This site on a bacterial acylphosphatase poses a mixed chemical problem. Its loops and helices set aromatic rings and prolines beside positively charged arginines, so a binder must accommodate both oily and polar surface. The binder here is an antibody Fv, with VH and VL each numbered sequentially. Every complex described is a computed model, and every outcome is a prediction drawn from it, not a measurement.

Target: MNAPASVRATVYGRVQGVFFRAFVEERAQQLGLRGYVRNLPSGNVEVVAEGERERVEKLVEYLKMGPPAARVSRVETTWSEYTGNYSRFRVRY

Starting design: VH: EVQLVQSGAEVKKPGESLKISCKGSGYTFTKYAIGWVRQMPGKGLEWMGIILPQFDFTRYSPSFQGQVTISADKSISTAYLQWSSLKASDTAMYYCARISDDDDSDVTFEYWGQGTLVTVSS VL: QSVLTQPPSVSGAPGQRVTISCTGSSSNNIGGSDVHWYQQLPGTAPKLLIYGNNKRPSGVPDRFSGSKSGTSASLAITGLQSEDEADYYCQSYDDNSDIIVFGGGTKLTVL

## Design 1: VH position 52

Q: What does VH Leu52 to Tyr do in CDR-H2?

A: It ranks about the same, so the start remains the running best. Both side chains rest against target Pro67 and Pro68, suggesting that the ring fits but adds little. VH Arg59 loses contact with target Ala22.

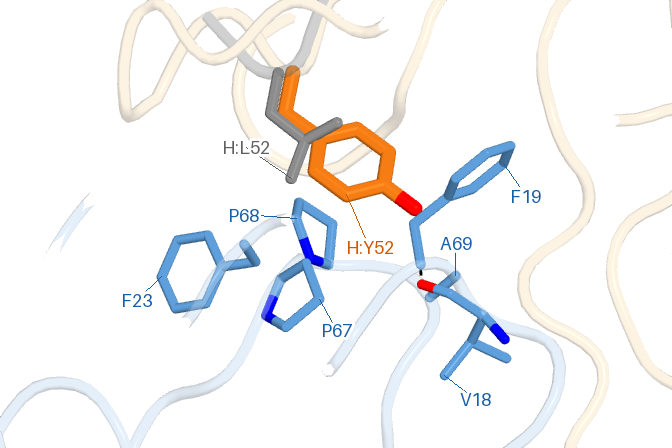
VH Leu52 to Tyr, with the old side chain gray, the new one orange, and target residues including Pro67 and Pro68 blue. Only one of the repeated predictions is pictured each time, with dashes for its possible hydrogen bonds; the text follows the consensus of the predictions, so the two can differ.

## Design 2: VH position 107

Q: How does VH Val107 to Phe fare in CDR-H3?

A: It brings a large predicted loss and is dropped. Valine nestles against target Val18 and Phe19, whereas the variant cannot be placed reliably. The ring may be too bulky for this space.

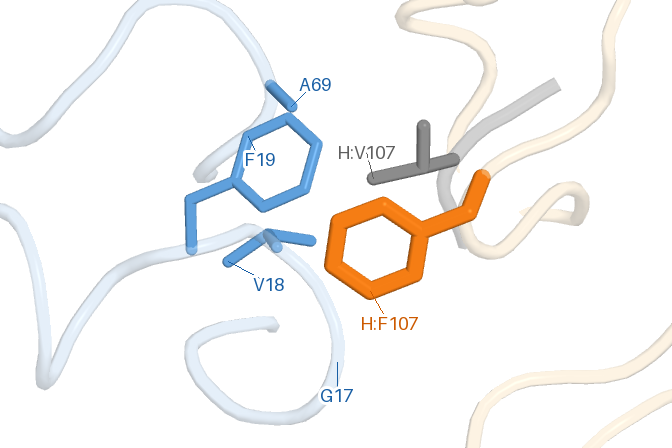
VH Val107 to Phe, beside target Val18 and Phe19.

## Design 3: VH position 105

Q: What follows from VH Ser105 to Tyr in CDR-H3?

A: Predicted binding holds steady, and serine stays. Either residue hydrogen-bonds to target Arg14 through its backbone, which may explain the tolerance. Elsewhere, VH Asp106 gains a salt bridge to target Arg14 while VH Asp103 loses its bridge to target Arg71.

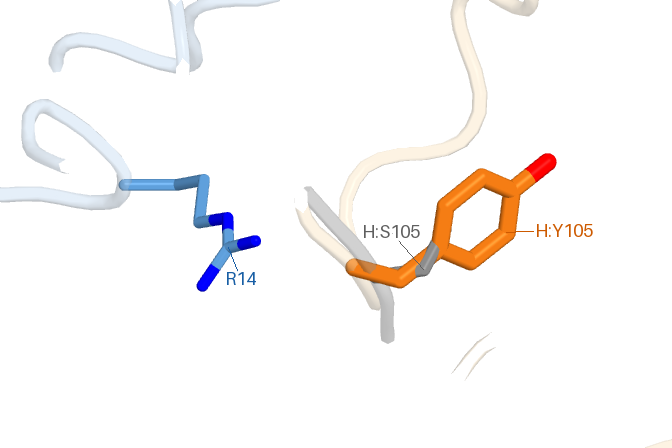
VH Ser105 to Tyr, beside target Arg14.

## Design 4: VH position 57

Q: What happens with VH Phe57 to Asp in CDR-H2?

A: The design ranks far worse and is set aside. Phenylalanine lies along target helix residues Ala22, Phe23 and Glu26, but aspartate yields no trustworthy model. A short acid probably covers this patch poorly and may repel target Glu26.

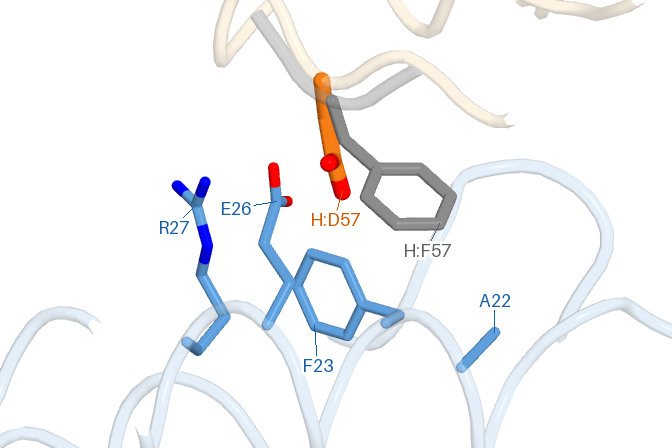
VH Phe57 to Asp, overlaid on the earlier pose near target Ala22, Phe23 and Glu26.

## Design 5: VH position 101

Q: How does VH Asp101 to Gly, in CDR-H3, compare?

A: It is predicted to boost binding and becomes the running best. The salt bridge to target Arg71 disappears, while the backbone hydrogen bond to it survives. These contacts do not explain the gain, though glycine might ease strain or charge crowding in this acidic loop.

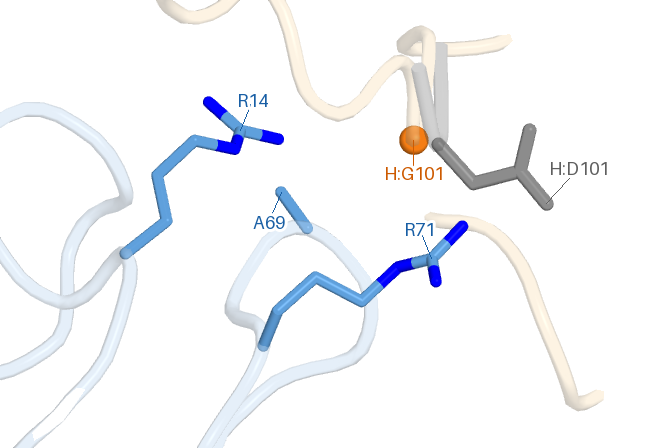
VH Asp101 to Gly, with target Arg14, Ala69 and Arg71.

## Design 6: VL position 99

Q: What does VL Ile99 to Val do in CDR-L3?

A: The ranking is essentially unchanged, so isoleucine stays. Both residues only graze target Phe19 and probably contribute little. VH Asp102 gains a backbone hydrogen bond to target Arg71, and VH Arg59 loses contact with target Ala22.

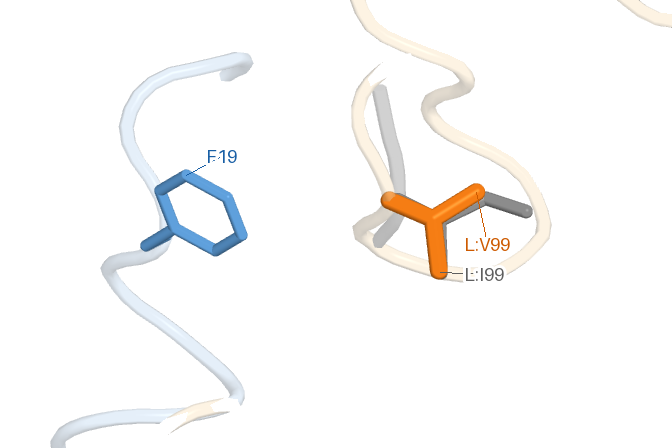
VL Ile99 to Val, near target Phe19.

## Design 7: VH position 57

Q: How does VH Phe57 to Lys fare?

A: It is predicted to bind far more weakly and is dropped. The modelled complex is too uncertain to show what replaces the ring's contacts with the target helix. Since both charges fare badly, lost hydrophobic packing is the likelier cause.

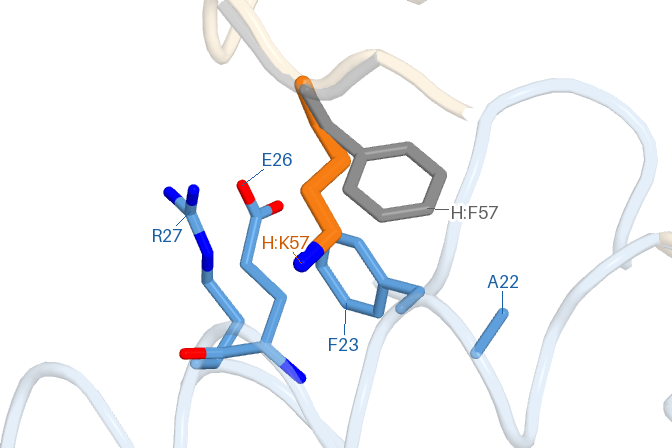
VH Phe57 to Lys, overlaid on the earlier pose near target Ala22, Phe23 and Glu26.

## Design 8: VL position 93

Q: What follows from VL Tyr93 to Ile in CDR-L3?

A: The predicted loss is large, and tyrosine stays. Tyrosine lies against target Gly17 and Phe19 and hydrogen-bonds to the latter's backbone. The variant has no dependable placement, perhaps because isoleucine supplies neither the reach nor the hydroxyl.

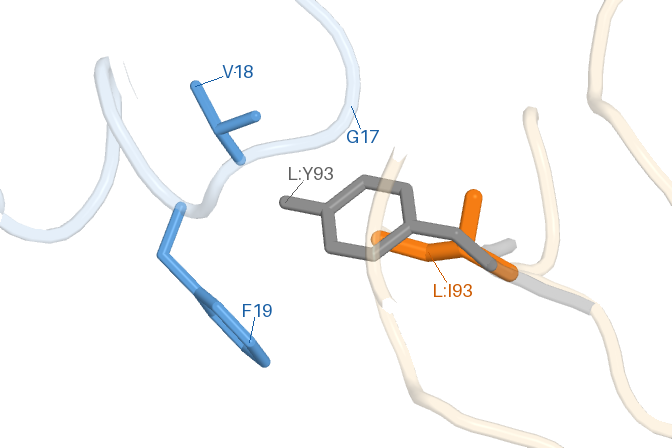
VL Tyr93 to Ile, overlaid on the earlier pose near target Gly17, Val18 and Phe19.

## Design 9: VH position 52

Q: What happens with VH Leu52 to Val?

A: It ranks better, joining VH Gly101 in the running best. Valine keeps leucine's contact with target Pro68 but gives up Pro67. VL Asp98 now leans on target Tyr93, while VL Asp95 loses a hydrogen bond to target Asn39. These shifts offer no clear explanation for the gain.

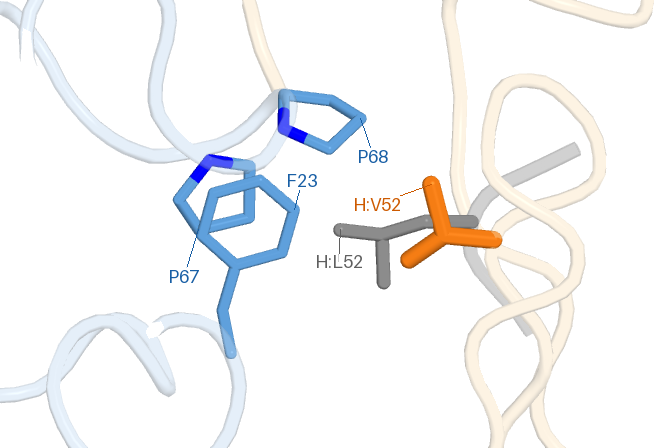
VH Leu52 to Val, with target Phe23, Pro67 and Pro68.

## Design 10: VL position 98

Q: How does VL Asp98 to Gln, in CDR-L3, compare?

A: It is predicted to diminish binding and is not kept. Aspartate forms a salt bridge with target Arg21 and both touches and hydrogen-bonds to target Tyr93. Glutamine instead lies against target Arg21 and Ala22, bonding to their backbone. VL Asp95 gains hydrogen bonds to target Gly17 and Asn39, apparently too little to compensate.

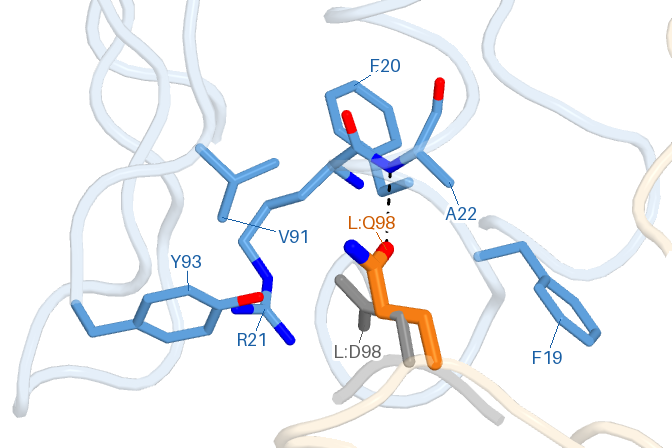
VL Asp98 to Gln, with target Arg21, Ala22 and Tyr93.

## Design 11: VH position 103

Q: What does VH Asp103 to Gly do in CDR-H3?

A: It gives a large predicted gain and becomes the running best. By now the aspartate only brushes target Arg71, whereas glycine's backbone hydrogen-bonds to it. The backbone of VH Asp102 also bonds to that arginine, as VH Gly101 lets go. VH Asp106 gains a salt bridge to target Arg14, and VH Val107 bonds backbone to backbone with target Gly17. Glycine's flexibility plausibly lets the whole loop settle more closely.

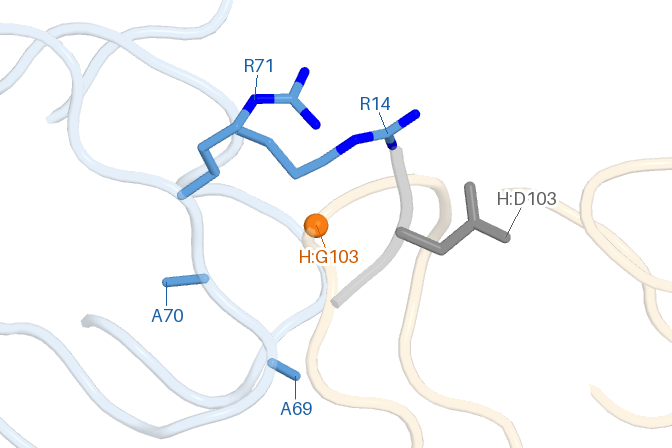
VH Asp103 to Gly, with the old binder overlaid on the new pose near target Arg14 and Arg71.

## Design 12: VL position 98

Q: How does VL Asp98 to Glu fare?

A: It ranks worse, so aspartate stays. Glutamate keeps the salt bridge to target Arg21 but, like glutamine, leaves target Tyr93 and bonds to the backbone of target Arg21 and Ala22. VL Asp95 again gains a bond to target Asn39. Charge alone seems insufficient, and the shorter side chain probably fits better.

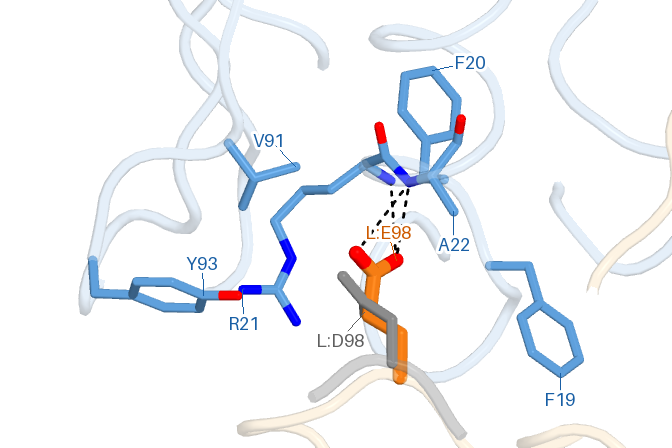
VL Asp98 to Glu, with target Arg21, Ala22 and Tyr93.

## Design 13: VL position 93

Q: What happens with VL Tyr93 to Leu?

A: The change is predicted to diminish binding sharply and is dropped. Leucine still meets target Gly17 and Phe19 but cannot hydrogen-bond to the target backbone. VL Asp98 also loses its contacts with target Tyr93 and its packing against Arg21, touching target Phe19 instead, so the disturbance may spread along the loop.

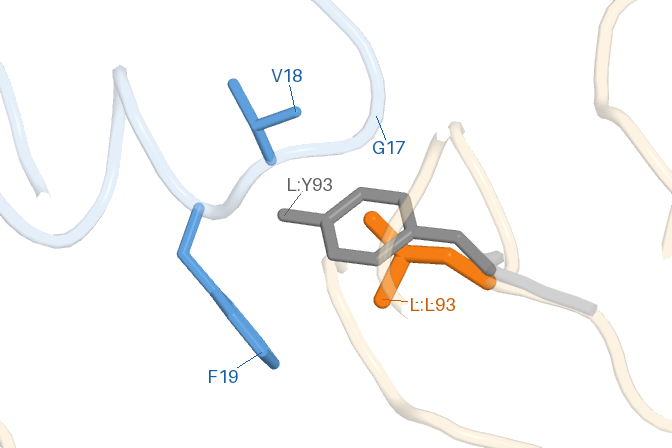
VL Tyr93 to Leu, beside target Gly17, Val18 and Phe19.

## Design 14: VL position 93

Q: What follows from VL Tyr93 to Trp?

A: This design is predicted to bind more weakly and is set aside. Tryptophan covers target Gly17 and Phe19, yet the hydrogen bond to the target backbone is gone. An aromatic ring alone appears not to replace tyrosine.

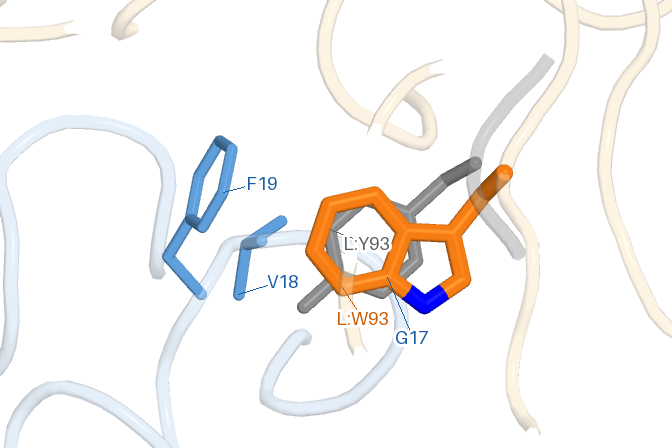
VL Tyr93 to Trp, beside target Gly17, Val18 and Phe19.

## Design 15: VH position 100

Q: How does VH Ser100 to Asn, in CDR-H3, compare?

A: It ranks about level, and serine stays. Serine skims target Ala69, and asparagine skims both Pro68 and Ala69, probably too lightly to matter. VL Asp98 loses its packing against target Arg21 at no evident cost.

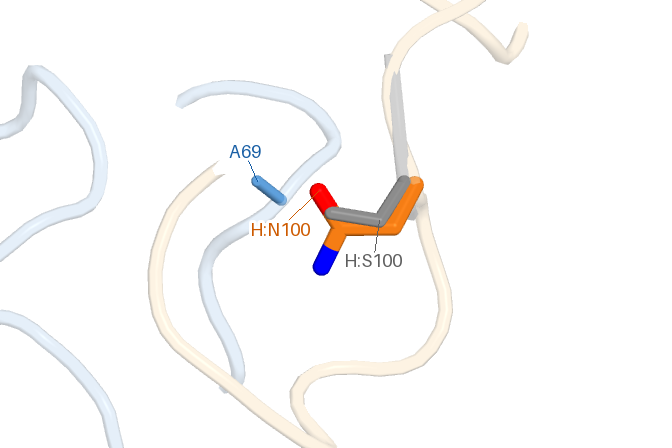
VH Ser100 to Asn, near target Ala69.

## Design 16: VH position 57

Q: What does VH Phe57 to Asn do?

A: It ranks far worse and is not kept. Asparagine still touches target Glu26 and adds a hydrogen bond to target Arg27, but loses the ring's contacts with Ala22 and Phe23. Acidic, basic and neutral polar replacements all suffer, suggesting that this patch needs hydrophobic cover.

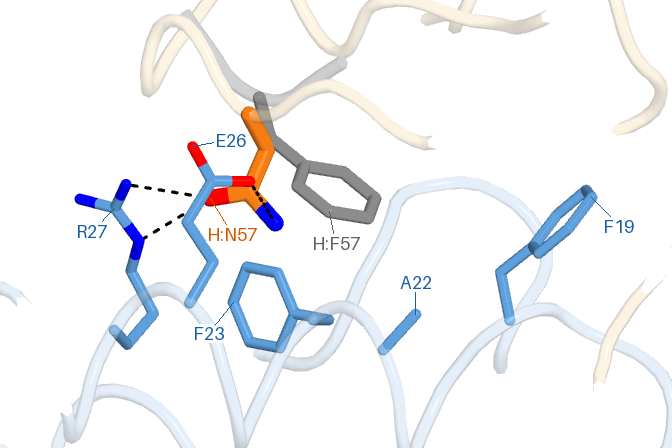
VH Phe57 to Asn, with target Ala22, Phe23, Glu26 and Arg27.

## Design 17: VL position 93

Q: How does VL Tyr93 to Met fare?

A: The result is a predicted loss, so tyrosine stays. Methionine retains contact with target Gly17 and Phe19 without the hydrogen bond, and VL Asp98 disengages from target Tyr93. The missing hydroxyl plausibly hurts every replacement here, though it does not explain why isoleucine and leucine fare worst.

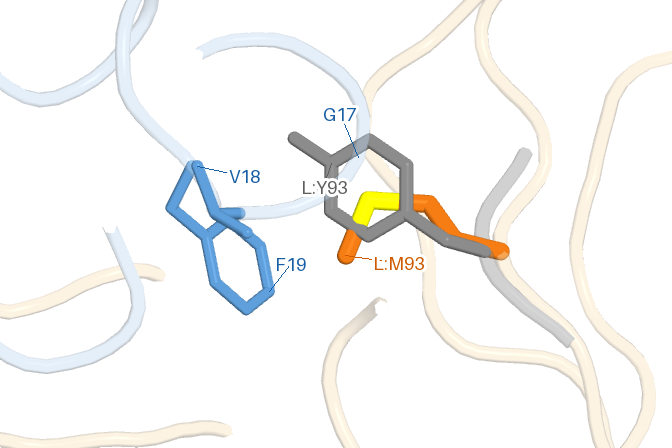
VL Tyr93 to Met, beside target Gly17, Val18 and Phe19.

## What the predictions favor

The overall best is design 11, combining VH Leu52 to Val, VH Asp101 to Gly and VH Asp103 to Gly. It is predicted to bind far more tightly than the start, and its interface is modelled with confidence.

Final design: VH: EVQLVQSGAEVKKPGESLKISCKGSGYTFTKYAIGWVRQMPGKGLEWMGIIVPQFDFTRYSPSFQGQVTISADKSISTAYLQWSSLKASDTAMYYCARISGDGDSDVTFEYWGQGTLVTVSS VL: QSVLTQPPSVSGAPGQRVTISCTGSSSNNIGGSDVHWYQQLPGTAPKLLIYGNNKRPSGVPDRFSGSKSGTSASLAITGLQSEDEADYYCQSYDDNSDIIVFGGGTKLTVL

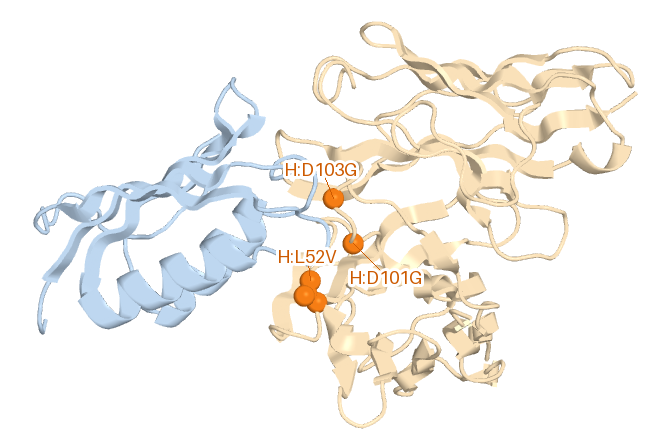
The final complex, with the target pale blue, the binder pale orange and the side chains that differ from the start as orange spheres.

The predictions favor close hydrophobic packing around target Phe19, which is surrounded by VH Trp47, Ile50, Arg59 and Val107 and by VL Tyr93 and Ile100. Of these, only VH 107 and VL 93 are varied: the first prefers compact valine to phenylalanine, and the second prefers tyrosine, which both packs and hydrogen-bonds. On the target's helical patch, they favor phenylalanine at VH 57, alongside the untested VH Phe55. Valine suits VH 52, against target Pro68.

Around the arginines, placement appears to matter more than total negative charge. Aspartate at VL 98 reaches both target Arg21 and target Tyr93, while VH Asp106 and VL Asp34 pair with target Arg14. Near target Arg71, the models favor glycine at VH 101 and 103, with the loop's backbone supplying the hydrogen bonds.

The changes tried at VH 100, VH 105 and VL 99 make little predicted difference. The predictions argue against polar or charged residues at VH 57, a bulky ring at VH 107, longer side chains at VL 98 and replacing VL Tyr93.